Mutating a minibinder against a single-stranded DNA-binding protein

The target, single-stranded DNA-binding protein from Ancylothrix sp. D3o: MSVNSCLLIGRLGQEPQTKTFAGGSQVTEFSLAVKRLGRETPDWFNIQAWGKTSDIAGKYLRKGSQVAVAGNLKFDQWPDKTTGDTRWKPVVVCNEIELLGNTGSTETSDVSSDDDDDF

The starting binder, 64 residues in three helices: GIPASDRRVMARLARRLVRKSSPAEFRREYRESRRLLPPFSPDNARVNREWLRIYRAAYLRKVA

The two are predicted to dock like this:
């Protein structure tokens, strides 16, 4: 239906979660905190990565990782198990992902420099 | 303003996306993205307006 390109830059609030479905498809899901200029609280986005992007997210992202996600906005919906009312949330389907900031430094051979960032 | 480092990240991601897109896919996605009702805060809406500008520019350079 509608496809809305968007870009998010932020940090993971929790470890990513990977699910495998019948038929072999795989998704990695994570929440991304995107800071607002001059604001105290971030905006939270739910990210879904499928296929190869799922592998990248599951392998390399951890709680606190900074990433850039270019993707498409959709709205998932489901019935509330208590009330039966339709529940929904915005979800960004990840098309491209780039690990940023300290994540790259953590993955480089010069990890001892990152280990010394407290100095 | 949007930091230059963030704009560079946007440019890199835009290049990767447009490399994968056909002209018809890009035109549809860009058109729909401009009509998106904003679920974003004003700050995130501003960032994503800049994203769409950079994304369009990368596509135009690809087809030039």
């Amino acid at each position: 239906m509608s496809v809305n390109s968007c870009l998010l830059i932020g940090r993971l609030g929790q470890e990513p979660q990977t699910k495998t479905f019948a038929g072999g498809s795989q998704v990695t899901e994570f929440s991304l905190a995107v800071k607002r200029l001059g604001r105290e609280t971030p905006d939270w986005f739910n990210i879904q990565a499928w296929g190869k992007t799922s592998d990248i997210a599951g392998k390399y992202l951890r709680k606190g990782s900074q990433v850039a996600v270019a993707g498409n906005l959709k709205f998932d919906q489901w019935p509330d198990k208590t009330t039966g009312d339709t529940r929904w949330k915005p979800v960004v389907v990840c098309n491209e992902i780039e690990l940023l900031g300290n994540t790259g430094s953590t993955e480089t051979s010069d990890v001892s420099s990152d280990d010394d960032d407290d100095f | 303003g949007i930091p230059a480092s963030d704009r560079r990240v946007m440019a890199r991601l835009a290049r990767r996306l447009v490399r994968k897109s056909s002209p018809a896919e890009f035109r549809r996605e860009y058109r729909e993205s401009r009509r998106l009702l904003p679920p974003f805060s004003p700050d995130n809406a501003r960032v994503n307006r800049e994203w769409l500008r950079i994304y369009r520019a990368a596509y135009l350079r690809k087809v030039a």

The site is mostly β-strand. The target's C6, L7, I9, F45, A68, A70 and L73 offer nonpolar surface, flanked by the acidic E96 and E98, the N-terminal V3, N4 and S5, and a loop carrying R36 and L37. All structures and effects described here are computed, not measured. Each mutant is built on the best binder so far, the incumbent, and compared with it.

1. L36→I. The binder's L36, in helix 2, rests against the target's N4 and L73. Where this mutation is made, predicted affinity slips, and the complex has no reliable pose. Isoleucine branches closer to the backbone, which this version of the interface may accommodate poorly. The starting design stays.

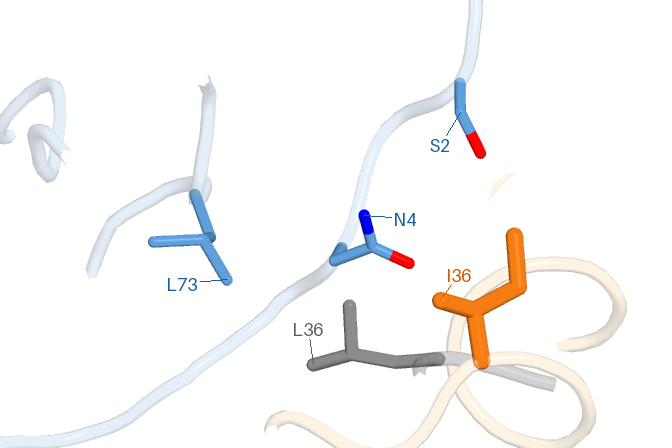
L36→I overlaid on the starting pose near target S2, N4 and L73, with the old side chain gray, the new one orange and target residues blue. Throughout, dashed lines are the polar contacts of just the one model drawn; the text counts only contacts that most of the models share.

2. K20→T. K20, in the loop after helix 1, forms a salt bridge with the target's E96. The mutant's affinity is estimated to be lower than the incumbent's, and its placement is uncertain. Threonine is short and neutral, so it may leave this acidic patch without enough positive charge nearby.

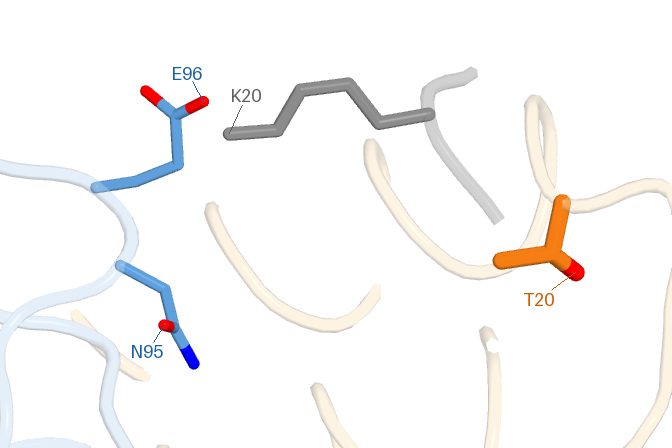
K20→T overlaid on the starting pose, with target N95 and E96.

3. E32→L. E32, in helix 2, only grazes the target's S2, V3 and N4. In the modelling, leucine appears to compromise binding, and no dependable complex emerges. Such light contacts explain little, though a greasy side chain may be a poor match for the largely polar N-terminus.

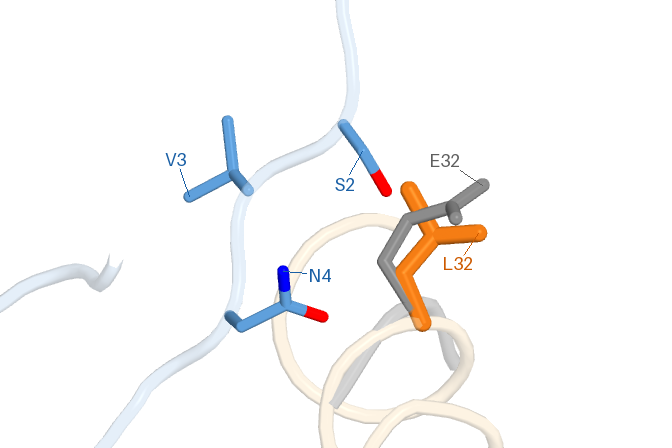
E32→L overlaid on the starting pose, with target S2, V3 and N4.

4. L13→A + E32→Q + D43→M. L13, in helix 1, lies on the target's A68, A70 and E96, and E32 skims the N-terminus. The binder's D43, in helix 3, touches target L37 and hydrogen-bonds to its backbone. Our calculations indicate that the set disfavors complex formation, leaving the pose unresolved. Alanine would cover less nonpolar surface and methionine cannot replace the carboxylate, but the blame cannot be divided.

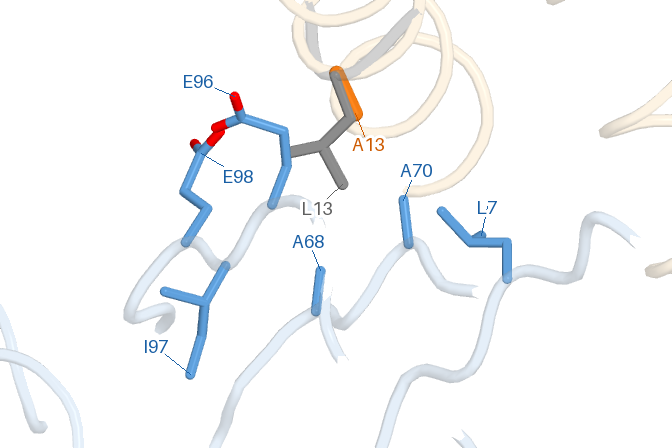
L13→A overlaid on the starting pose, with target L7, A68, A70, E96, I97 and E98.

5. E29→T + R46→F + L52→R. E29, in helix 2, contacts the target's V3 and S5 and hydrogen-bonds to its N72. In helix 3, R46 brushes target L37 and L52 brushes target S5. Introduced together, these are a predicted setback for binding, with no trustworthy placement. All three alter charge, and any could be responsible.

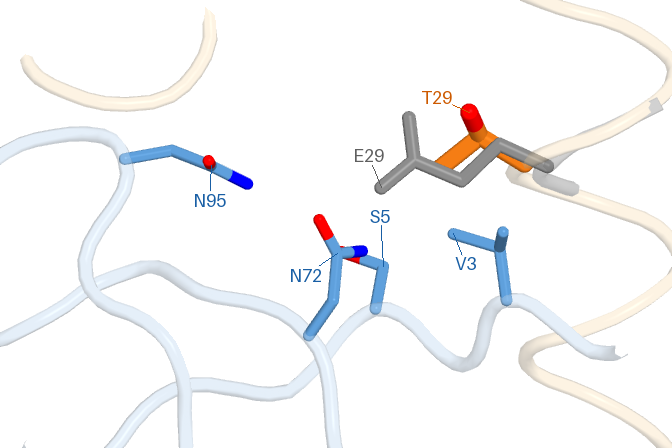
E29→T overlaid on the starting pose, with target V3, S5, N72 and N95.

6. M10→F + R12→V. In helix 1, M10 sits against the target's L7, and R12 pairs with its E98. With both mutations, modelled affinity drops and the binder finds no convincing position. Valine cannot make the salt bridge, and a rigid ring may fit less easily than methionine, but neither is tested alone.

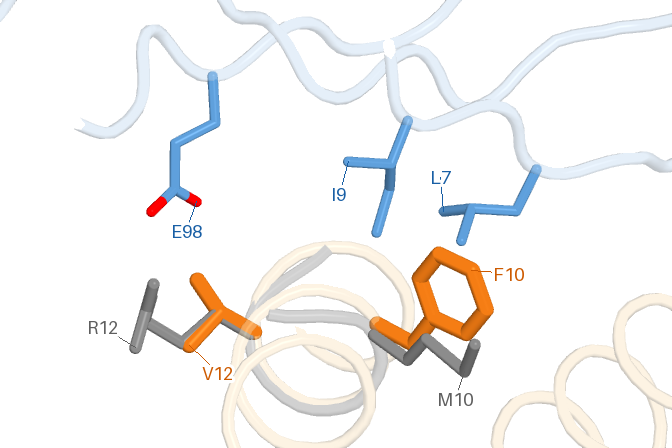
M10→F and R12→V overlaid on the starting pose, with target L7, I9 and E98.

7. S41→R. S41, in the loop between helices 2 and 3, hydrogen-bonds to the target's D43. This mutant's affinity is estimated to fall below the incumbent's, and its pose is doubtful. Arginine might complement an aspartate, but it is probably too long for a spot that serine already reaches, and the target's R36 could repel it.

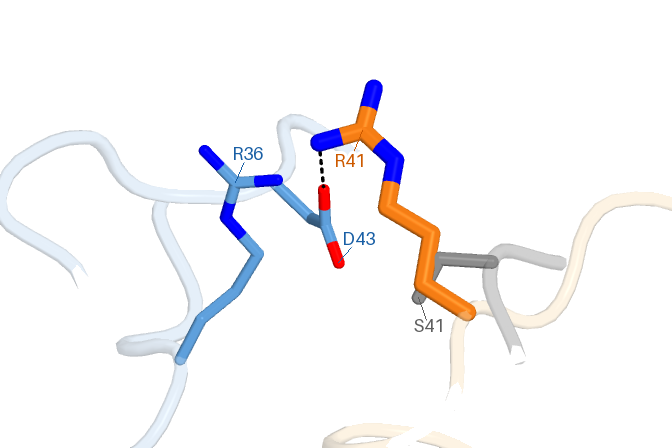
S41→R, with target R36 and D43.

8. L17→F + E29→D + R46→S. L17, in helix 1, leans on the target's E96, while E29 meets target V3, S5 and N72, and R46 just reaches target L37. The combination appears to weaken predicted binding, and no firm pose shows why. The added bulk at 17 and the two shortened side chains cannot be judged separately. The starting design remains the incumbent.

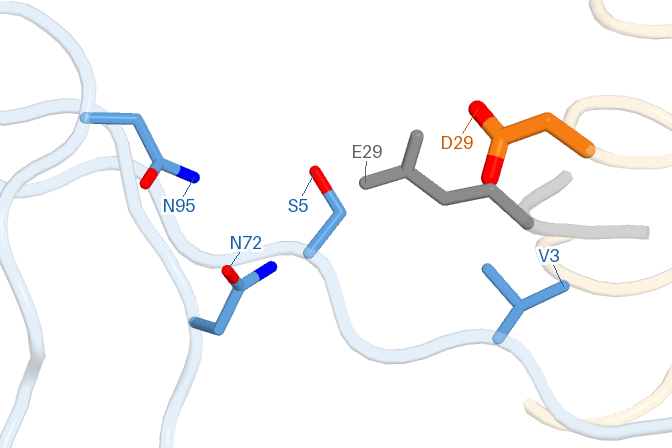
E29→D, with target V3, S5, N72 and N95.

9. N48→Q. N48, in helix 3, touches the target's C6 and hydrogen-bonds to the backbone of its L7. The calculations indicate that glutamine favors complex formation. Q48 keeps the hydrogen bond, though the C6 contact lapses. Elsewhere, L17 gains target A70, E29 gains target N4, and K20 loses its salt bridge. The extra methylene plausibly lets the amide reach the strand while the helices settle differently. Q48 is carried forward.

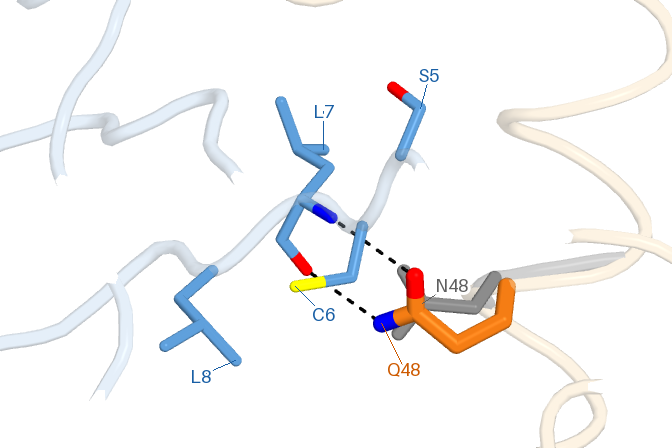
N48→Q, with target S5, C6, L7 and L8.

10. E29→A. E29 now lies against the target's V3, N4 and S5 and still hydrogen-bonds to its N72. Introduced into this binder, alanine is a predicted improvement for binding. A29 touches only N4, the K20 salt bridge returns, and L13 and L17 both lose target A70. Alanine favors helices and avoids confining a carboxylate against the target, which may outweigh the lost hydrogen bond. The threonine and aspartate tried here came with other mutations, so they do not test that idea. A29 is kept.

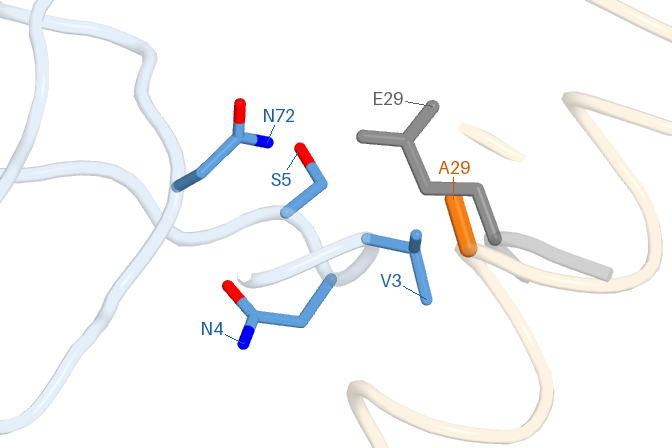
E29→A, with target V3, N4, S5 and N72.

11. K20→R + L36→I + V63→I. K20 pairs with the target's E96, L36 contacts its N4 and L73, and V63, at the end of helix 3, has no persistent partner. Where all three are made, predicted affinity is preserved. R20 gives up the salt bridge, I36 keeps both contacts, and I63 stays clear of the target. The penalty for isoleucine in mutant 1 evidently depends on its context. The incumbent is unchanged.

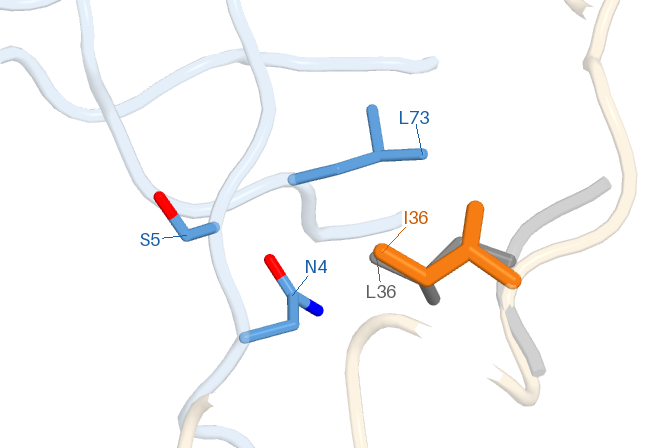
L36→I, with the old binder overlaid on the new pose beside target N4, S5 and L73.

12. K20→R. Here the lysine that pairs with target E96 is changed alone. The mutant's affinity is estimated to be close to the incumbent's, and it is not adopted. R20 makes no lasting target contact, so this particular salt bridge looks dispensable. Arginine retains the positive charge that threonine removed, which could explain the difference, although the background has also changed.

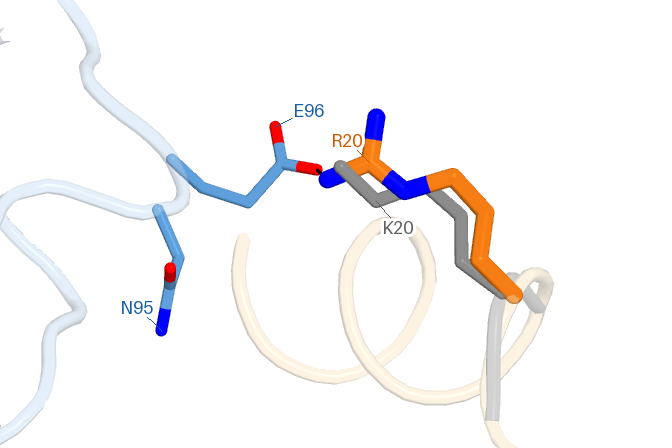
K20→R, with target N95 and E96.

13. L17→H. L17 rests on the target's E96. In the modelling, histidine appears to compromise binding. H17 contacts target N95 instead, and the binder's D43 picks up target R36. A polar ring is probably a poor substitute for leucine against the aliphatic stem of E96. L17 stays.

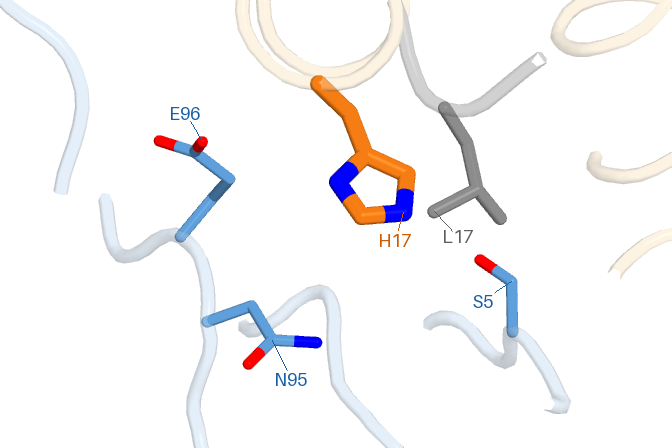
L17→H, with target S5, N95 and E96.

14. K20→R + P39→K. K20 pairs with the target's E96, and P39, at the end of helix 2, has by now shifted from target L73 to F75. Our calculations indicate that the pair favors complex formation. R20 again has no stable partner, K39 keeps the F75 contact, and the binder's D43 gains target R36. Since K20→R alone was neutral on this incumbent, the gain probably comes from K39. Its long chain can lie along an aromatic ring, and removing proline may relax the helix end. Both mutations are carried forward.

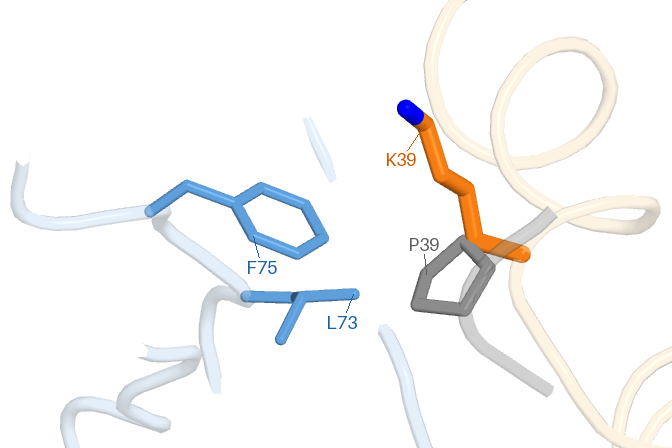
P39→K, with target L73 and F75.

15. L17→H + E32→D. In this incumbent L17 only skims the target's S5, N95 and E96, while E32 lies against its V3 and N4. Together these mutations are a large predicted setback for binding. H17 hydrogen-bonds to S5 and touches N95, and D32 retains both neighbors, so the contacts do not explain the loss. Histidine was already unfavorable alone, and aspartate, a weaker helix former than glutamate, may add to the cost. Neither is kept.

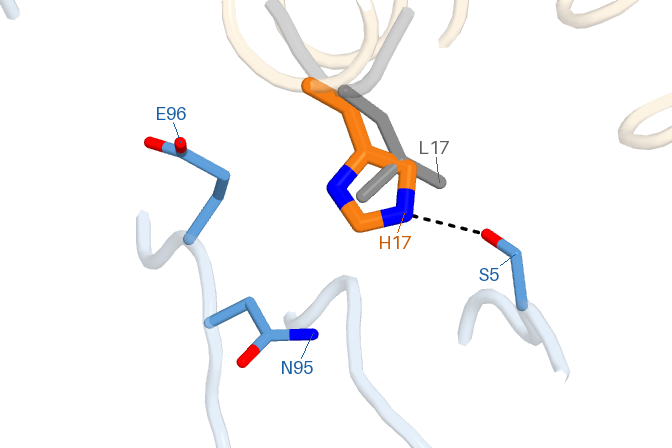
L17→H, with target S5, N95 and E96.

16. P3→A + S21→L + L36→I. The binder's loop residues P3 and S21 have no regular contact with the target, and L36 sits on its N4 and L73. Where these three are made, predicted affinity climbs. A3 and L21 remain off the interface, and I36 keeps its partners. L13 regains target A70 and F40 regains target C6, while the binder's D43 loses target L37. This suggests a subtle reseating that cannot be credited to any one mutation. All three are kept.

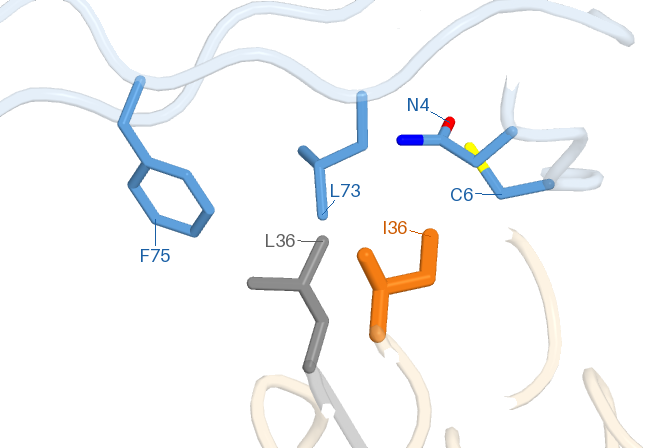
L36→I, with target N4, C6, L73 and F75.

Mutant 16 is the best overall. It carries P3→A + K20→R + S21→L + E29→A + L36→I + P39→K + N48→Q, has a confidently modelled interface, and is predicted to bind far better than the start.

Its sequence: GIAASDRRVMARLARRLVRRLSPAEFRRAYRESRRILPKFSPDNARVQREWLRIYRAAYLRKVA

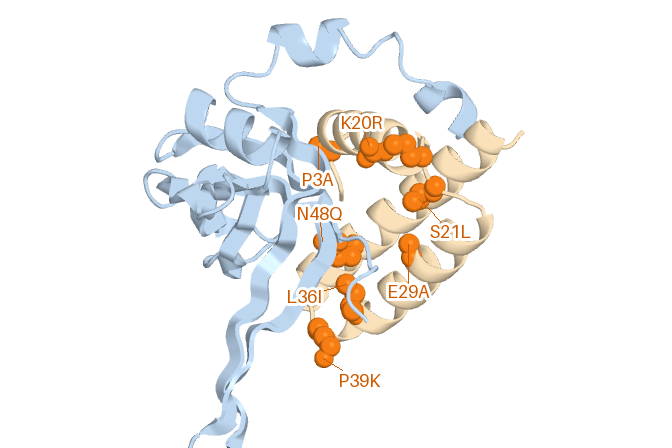
The final complex, with the target pale blue, the binder pale orange and the side chains that differ from the start as orange spheres.

The predictions favor a binder that covers the target's nonpolar strands and meets their edges with polar groups of suitable length. In the final model, the binder's M10, L13, L17 and W51 cover target L7, A68 and A70, while I36 and F40 meet target L73, and F40 also reaches C6 and F45. The binder's R12 and R16 pair with target E98 and E96, and its R8 with D110. Several of these positions were never varied alone or at all, so their importance is inferred from the structure.

The clearest predicted preferences are glutamine at binder position 48 for the backbone of target L7, alanine at 29 beside the target's N-terminus, and probably lysine at 39 against target F75. The models also favor keeping leucine at 17, glutamate at 32 and a small hydrogen-bond donor at 41 for target D43. Position 20 accepts lysine or arginine, and isoleucine at 36 is tolerated only in the later backgrounds. The predictions argue against histidine at 17, threonine at 20, leucine at 32 and arginine at 41.